Q: An arginine on one helix of the target, a YbjQ family protein from Micrococcales, meets several loops of an antibody Fv. What surrounds it?

Target: MSDQPAPQRGPDWRTAGWPIPVTTAFDFPDLEVRTTIGAVSGVYATSLGLARGVSASFSALARGEVVDMTALLAEARHHALQRVVGEAQRHGGNALLGVRFDSNEVGQGQIIEIHCYGTAVVVGARRP

Starting Fv: VH: EVQLQESGTELVKPGASVKISCKASGYDIEVHQLHWVKQRPEQGLEWIGYIFPAAETIKYNEKFKVKATLTADQSSSTAYMQLNSLTSEDSAVYFCKRNESYDGDDRYWGQGTTLTVSS VL: DIELTQSPSSLSASLGGKVTITCKASQDIFNLLGWYQHKPGKGPRLLIHYEGSSGPGIPSRFRGSGSGRDYSFSISNLEGGDIATYYCLQQWYTLTFGGGTKLEIK

The predicted pose of the binder on its target:
């Protein structure tokens, strides 16, 4: 009984390589939301014409390589989330809740937009 | 409003340790990253690391992770940086700095602590 | 690590003139880049906040612009009080400083 390890917070989950904690959930188990700043969003758009004919890693496309749409979309989602994390920090948020993504085709399918949004908050340690 | 007040000038001998303080007022020290920066004339500004108490996160520049130890005491609203095994290369001005925010009213640097290490 | 390449490393200009300093990041930093003035014996002073916004009480002759990886900063109508070292600083992840630009006025 006395040998039980202290509760672990899990490796890297709080920041997971981000400057602030990020979650798709609406709370953090061991953090208390002290202030809700508000909704933040970010958009990343890419041209499918550029993806087919130039690069994006654009040098690979310029060499005539087959477009990997899965990798392109994964990179776009990552970039969109990076922008939302930046917006949260800009507004004084120290954490990001409720992260969601939407994808749209615009310009007659020539452009893919990735929208990312969430709620910027200020969190602190839970108190009794 | 926000104010960061550092400890005063330190004169120490090689091999010793020193603990520099940064007292925060006007905000809750727990909820923002507090960074430490080393300044020497020939080297410009170097980032040492930050402490983010709410997220229980401390990040160090690899160059400094053996040299420096960052802590914070919420009850006194004070962050600390301990520098160990001092050499003349550690003589510098050390700043604490809070993350800036969008409102643009950001003078979030301490006044600096001059550390002199001399034999 | 995010690198900031600041150019030029030094400048010499006349009173009333204009100078421009550039800062290029090794990756997108999402407009979380500021410009600071540093004089010996004092802490750095924020001039330009994210996305080119001026810090509090900063004259409009200090201007910043840029996005992605490429940022610029200018000072017009140079005054003797502008003699200082200027730094770009990114705050996206950790902190990274440009190498600095020493400004001299003839």
């Amino acid at each position: 009984m006395s040998d039980q390890p202290a509760p672990q917070r899990g490796p890297d989950w709080r920041t997971a390589g981000w400057p602030i904690p990020v979650t798709t959930a609406f709370d953090f188990p061991d953090l208390e939301v002290r202030t809700t700043i508000g909704a933040v969003s970010g958009v990343y758009a890419t041209s499918l014409g550029l993806a087919r004919g130039v690069s994006a890693s654009f040098s690979a496309l310029a060499r005539g390589e087959v477009v990997d749409m899965t990798a392109l979309l994964a990179e776009a989602r990552h970039h969109a989330l990076q922008r939302v994390v930046g917006e949260a920090q800009r507004h004084g948020g120290n954490a990001l809740l409720g992260v969601r993504f939407d994808s749209n085709e615009v310009g007659q399918g020539q452009i893919i937009e990735i929208h990312c949004y969430g709620t910027a908050v200020v969190v602190g340690a839970r108190r009794p | 409003e926000v104010q960061l007040q550092e400890s005063g000038t330190e004169l120490v001998k090689p091999g010793a340790s020193v603990k520099i303080s940064c007292k925060a007022s006007g905000y809750d020290i727990e909820v923002h990253q507090l960074h430490w920066v080393k300044q020497r004339p020939e080297q410009g500004l170097e980032w040492i690391g930050y402490i983010f108490p709410a997220a229980e996160t401390i990040k160090y520049n690899e160059k400094f992770k053996v040299k420096a130890t960052l802590t914070a005491d919420q009850s006194s609203s004070t962050a600390y940086m301990q520098l160990n095994s001092l050499t003349s290369e550690d003589s510098a001005v050390y700043f604490c700095k809070r993350n800036e925010s969008y409102d643009g009213d950001d003078r979030y640097w301490g006044q600096g602590t001059t550390l002199t290490v001399s034999s | 690590d995010i690198e900031l390449t600041q150019s030029p490393s030094s400048l010499s200009a006349s009173l009333g003139g204009k100078v421009t300093i550039t800062c290029k990041a090794s990756q997108d930093i999402f407009n979380l880049l500021g410009w600071y003035q540093h004089k010996p014996g004092k802490g750095p002073r924020l001039l330009i906040h994210y996305e080119g916004s001026s810090g509090p009480g900063i004259p409009s002759r200090f201007r910043g612009s840029g996005s992605g990886r490429d940022y610029s900063f200018s000072i017009s109508n140079l005054e003797g009080g502008d003699i200082a070292t200027y730094y770009c600083l990114q705050q996206w992840y950790t902190l990274t400083f440009g190498g600095g630009t020493k400004l001299e006025i003839k």

A: That is Arg90, flanked by VL Leu32, VL Tyr50, VL Glu51 and VH Tyr102. Other VL residues cover more of its helix, while VH reaches the strands around Arg34 and Asn94. All structures and outcomes here are computed, not measured, so real binding may differ. Binder residues carry VH or VL and are numbered sequentially along each chain; the rest are the target's. The baseline is the best design so far.

Q: Does VH Asn99→Arg loosen the binder's hold?

A: No, the predicted hold becomes much firmer. In CDR-H3, asparagine makes no lasting contact, whereas arginine hydrogen-bonds to Gln89, probably because its longer side chain can span the gap. Elsewhere, salt bridges form from VH Glu56 to Arg14 and from VH Lys59 to Asp12. The change joins the baseline.

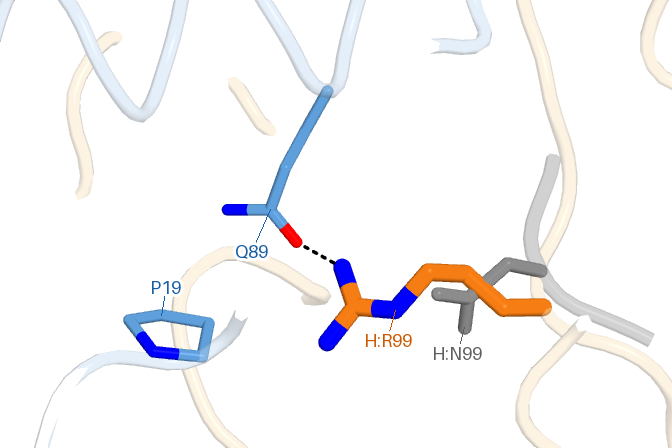
VH Asn99→Arg near Pro19 and Gln89, with the old side chain gray, the new one orange and target residues blue. In every panel, a dashed line is a polar contact in that particular model; the description keeps to bonds found in a majority of the models.

Q: How would you describe the impact of VH Tyr102→Lys?

A: Positive, the predictions say, and it is carried forward. This CDR-H3 tyrosine has a backbone hydrogen bond with Arg90; lysine lies against His91 instead, and VH Arg99 settles closer to Gln89. A flexible side chain may suit this helix end, though the contacts do not clearly explain the gain.

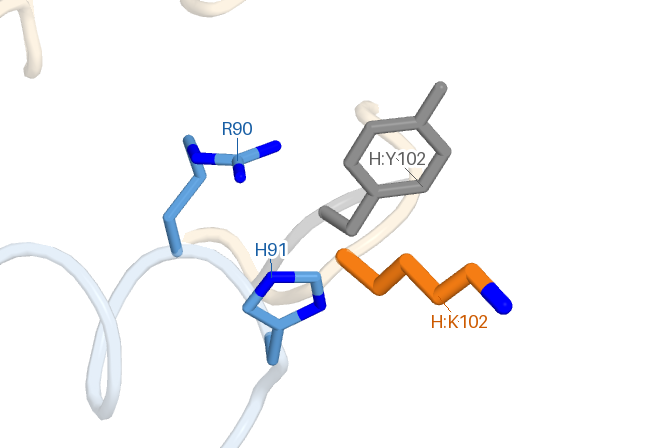
VH Tyr102→Lys beside Arg90 and His91.

Q: True or false: VL Trp92→Thr makes a weaker binder.

A: True, it is predicted to be far weaker. The CDR-L3 tryptophan lies between Trp18 and Pro19 on a loop and Gln82, Val85 and Gly86 on the helix, with its backbone bonded to Gln89. With threonine, no reliable binding arrangement emerges, presumably because so small a side chain cannot fill that space. Tryptophan stays.

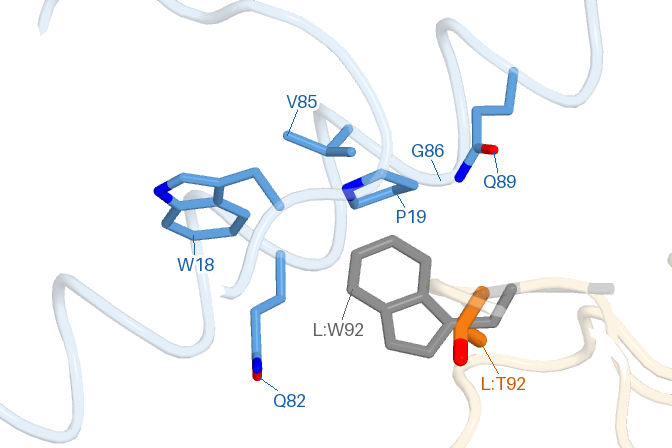
VL Trp92→Thr, overlaid on the earlier pose, with Trp18, Pro19, Gln82, Val85, Gly86 and Gln89.

Q: Is it correct that VH Glu56→Trp outperforms the baseline?

A: Incorrect; predicted performance is on par. In CDR-H2, glutamate only grazes Arg9, and tryptophan rests against it. Contact near the target's probably mobile N-terminus seems to be worth little, and the baseline stands.

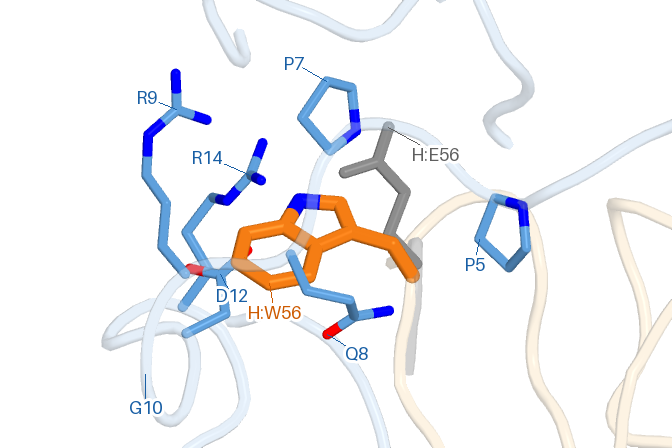
VH Glu56→Trp near Arg9, Asp12 and Arg14.

Q: If we introduce VL Phe30→Tyr, should we expect improvement?

A: No, expect a decline. The CDR-L1 phenylalanine covers His79, Gln82 and Arg83. Tyrosine keeps the latter two and hydrogen-bonds to Gln82, but leaves His79, which also loses its bond to VL Asp28. The new polar contact apparently fails to repay the lost fit, so phenylalanine remains.

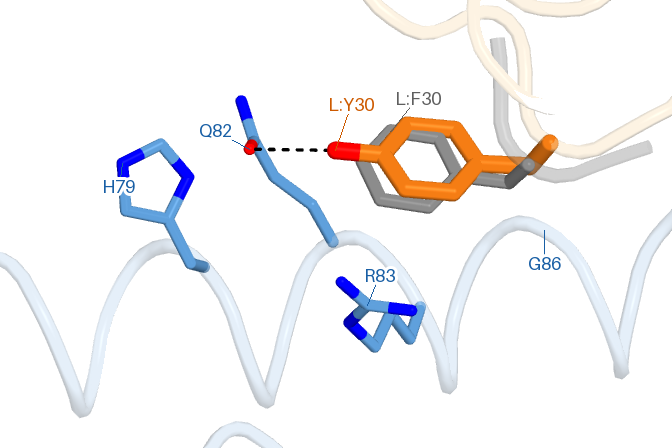
VL Phe30→Tyr beside His79, Gln82 and Arg83.

Q: Is VL Tyr93→Leu an upgrade or a downgrade?

A: Neither; it is a predicted sideways move. This CDR-L3 tyrosine touches Trp18 and Pro19, and leucine keeps only Pro19, while the VL Phe30 backbone gains a bond to Arg90. A smaller nonpolar side chain seems sufficient here, but it is not adopted.

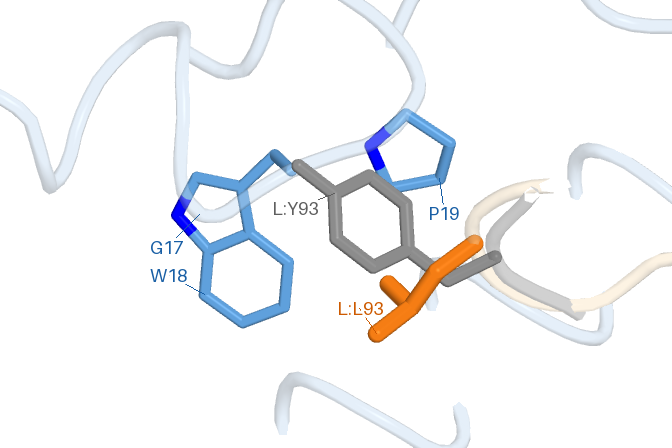
VL Tyr93→Leu beside Gly17, Trp18 and Pro19.

Q: Does VH Thr57→Lys reduce the hold on the target?

A: No, the modelled hold is about the same. In CDR-H2, threonine just brushes Asp12 and Thr15. Lysine runs along Trp13 and Arg14 and hydrogen-bonds to the Arg14 backbone, while VH Ala55 trades Pro21 for those same residues. The gains may be offset by placing a positive charge beside an arginine. Threonine stays.

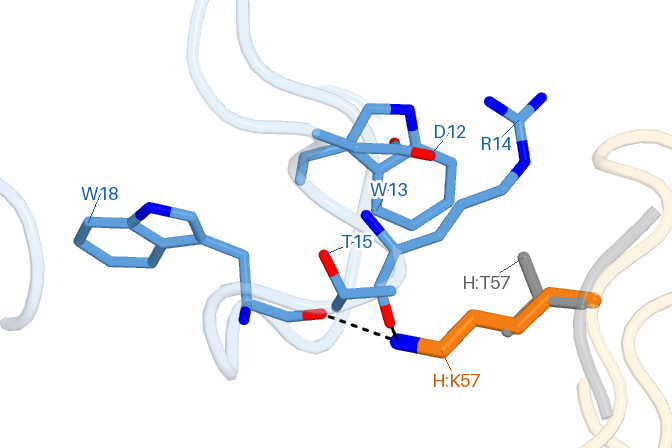
VH Thr57→Lys near Asp12, Trp13, Arg14 and Thr15.

Q: What is the impact of VL Glu51→Phe?

A: Strongly negative, most likely. The CDR-L2 glutamate lies against Arg90 and forms a salt bridge with it, despite the like charge of nearby Glu87. Phenylalanine leaves the complex without a dependable predicted pose. The lost charge pairing, the added bulk or both may be responsible, and glutamate is retained.

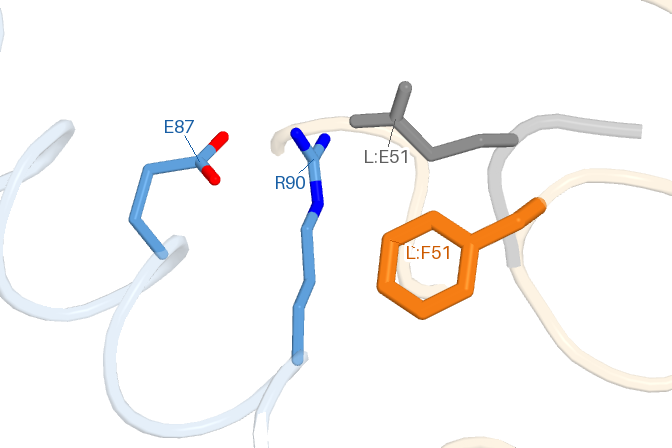
VL Glu51→Phe beside Glu87 and Arg90.

Q: True or false: VL Leu32→Phe weakens binding.

A: True, predicted binding weakens. This CDR-L1 leucine sits against Gly86 and Arg90, and phenylalanine extends to Gln89 as well. However, VH Arg99 loses its close fit against Gln89, and VL Asp28 its bond to His79. The ring may crowd a spot that is already occupied, so leucine stays.

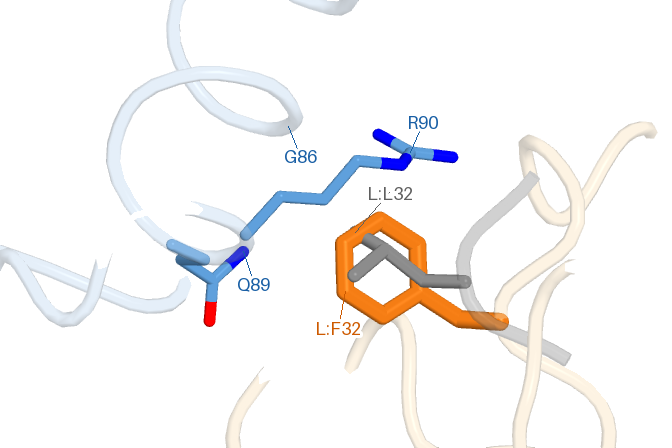
VL Leu32→Phe beside Gly86, Gln89 and Arg90.

Q: Is it correct that VH Phe52→Trp outperforms the baseline?

A: Correct, it does in the predictions, and it becomes the new baseline. In CDR-H2, phenylalanine contacts Ile20, Pro21 and Asn94; tryptophan keeps these and reaches Trp13. VH Ala55 and VH Thr57 gain hydrogen bonds to Arg14, although some neighbouring contacts, including VH Val31 with Val122, go. The larger ring probably fills this mostly nonpolar patch more completely.

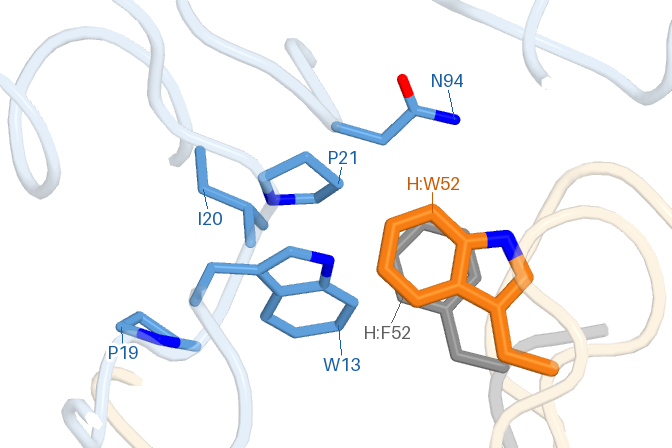
VH Phe52→Trp among Trp13, Ile20, Pro21 and Asn94.

Q: If we introduce VL Trp92→Leu, should we expect improvement?

A: No, expect a steep decline. Tryptophan here contacts Pro19, Gln82, Val85 and Gly86, and with leucine, as with threonine, no trustworthy pose appears. Being hydrophobic is apparently not enough; the site seems to need the broad, flat ring, which is kept.

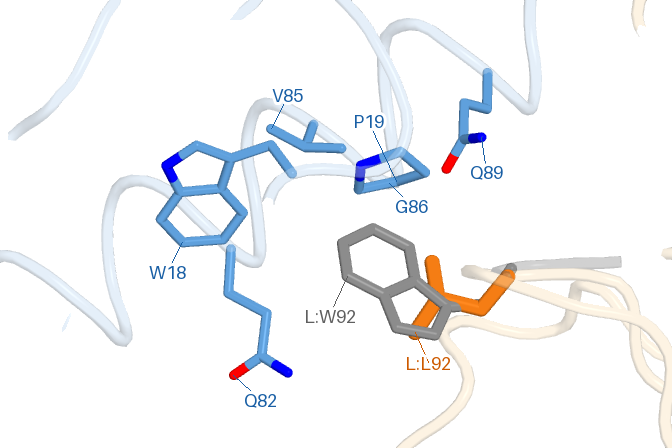
VL Trp92→Leu near Pro19, Gln82, Val85, Gly86 and Gln89.

Q: Is VH Glu56→Asp an upgrade or a downgrade?

A: Neither, as modelled. Glutamate now only skims Arg14, and the shorter aspartate does likewise. Together with the tryptophan trial, this suggests a peripheral position where size and charge matter little. The baseline is unchanged.

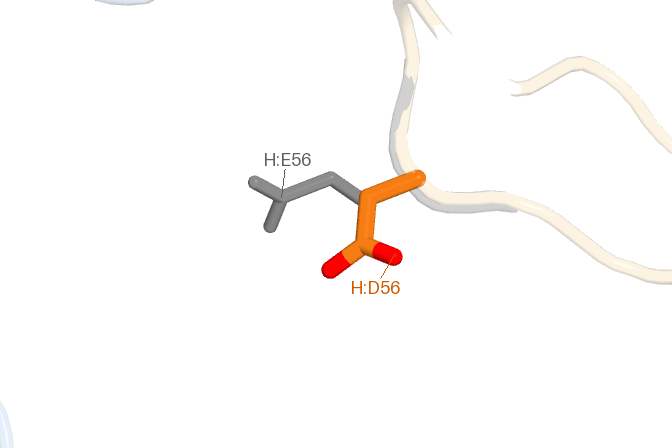
VH Glu56→Asp, with no target residue close enough to be drawn.

Q: Does VL Tyr93→Phe loosen the hold?

A: No, the predicted hold is essentially unaffected. Both rings rest on Gly17, Trp18 and Pro19, so the hydroxyl appears dispensable, in keeping with the tolerance of leucine. Tyrosine remains.

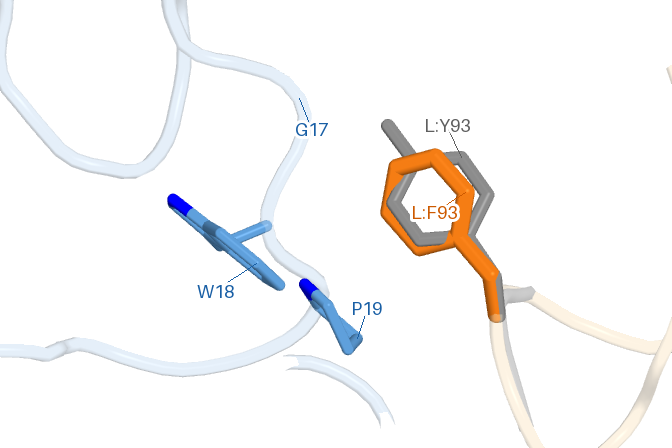
VL Tyr93→Phe beside Gly17, Trp18 and Pro19.

Q: How would you describe the impact of VH Glu30→Gly?

A: Negligible, most likely. The CDR-H1 glutamate forms a salt bridge with Arg34 and hydrogen-bonds to the Ala125 backbone, while glycine makes no stable contact. Those bonds may add little because water competes for them and VH Asp28 also pairs with Arg34. The change is not kept.

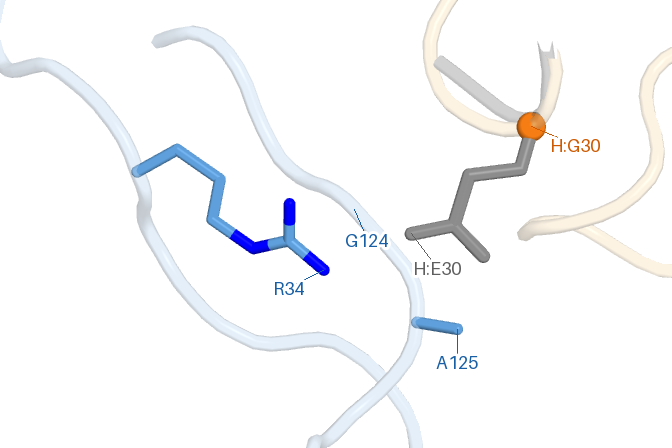
VH Glu30→Gly near Arg34, Gly124 and Ala125.

Q: True or false: VL Phe30→Asp makes a weaker binder.

A: True, it is predicted to be weaker. Aspartate gives up the ring's contacts with His79, Gln82 and Arg83 for a salt bridge and a backbone hydrogen bond to Arg90. The binder shifts, parting VH Trp52 from Trp13 and breaking the bond from VH Thr57 to Arg14. As with tyrosine, polar bonds seem a poor trade for the fit of phenylalanine, which stays.

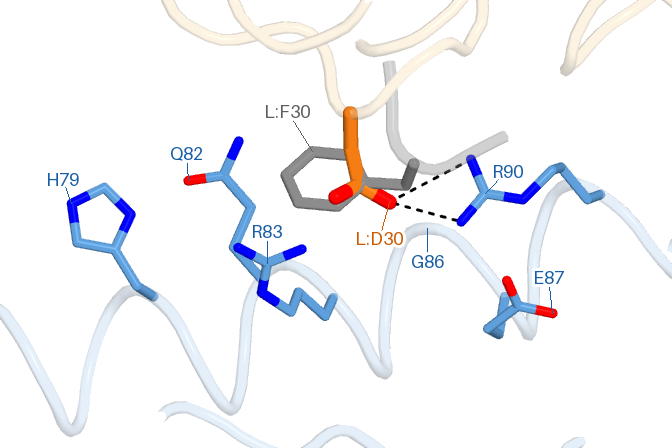
VL Phe30→Asp near His79, Gln82, Arg83 and Arg90.

Q: Is it correct that VH Ala54→Leu outperforms the baseline?

A: Incorrect; it underperforms in the predictions. In CDR-H2, alanine sits against Gly124 and Ala125. Leucine adds Leu31 and Val123, but VH Ala55 and VH Thr57 lose their hydrogen bonds to Arg14. The extra bulk may lever the loop out of place, so alanine is retained.

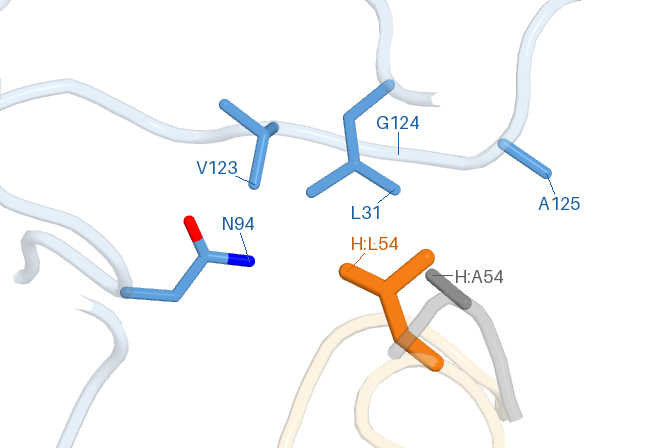
VH Ala54→Leu near Leu31, Val123, Gly124 and Ala125.

Q: Which design is best overall?

A: The one carrying VH Phe52→Trp + VH Asn99→Arg + VH Tyr102→Lys. It is predicted to bind far better than the starting Fv, with a confidently modelled interface.

Final Fv: VH: EVQLQESGTELVKPGASVKISCKASGYDIEVHQLHWVKQRPEQGLEWIGYIWPAAETIKYNEKFKVKATLTADQSSSTAYMQLNSLTSEDSAVYFCKRRESKDGDDRYWGQGTTLTVSS VL: DIELTQSPSSLSASLGGKVTITCKASQDIFNLLGWYQHKPGKGPRLLIHYEGSSGPGIPSRFRGSGSGRDYSFSISNLEGGDIATYYCLQQWYTLTFGGGTKLEIK

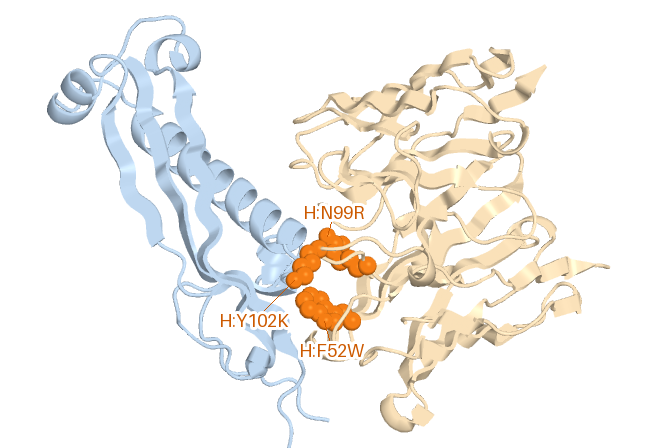
The whole final complex, with the target pale blue, the binder pale orange and the side chains that differ from the start as orange spheres.

Q: What does this target want from a binder?

A: The predictions favor a close fit along the helix bearing Gln89 and Arg90. That means tryptophan at VL 92 between the helix and Pro19, glutamate at VL 51 to pair with Arg90, and a long hydrogen-bond donor, arginine, at VH 99 to reach Gln89. They also favor phenylalanine at VL 30, lysine over tyrosine at VH 102 beside His91, and tryptophan at VH 52 against Trp13, Ile20 and Pro21.

VH 30, VH 56, VH 57 and VL 93 tolerate the changes tried without predicted gain. What the predictions disfavor is shrinking VL Trp92, replacing the charge of VL Glu51 with a ring, making VL Phe30 more polar, and enlarging VL Leu32 or VH Ala54, where new contacts come at the expense of their neighbours'.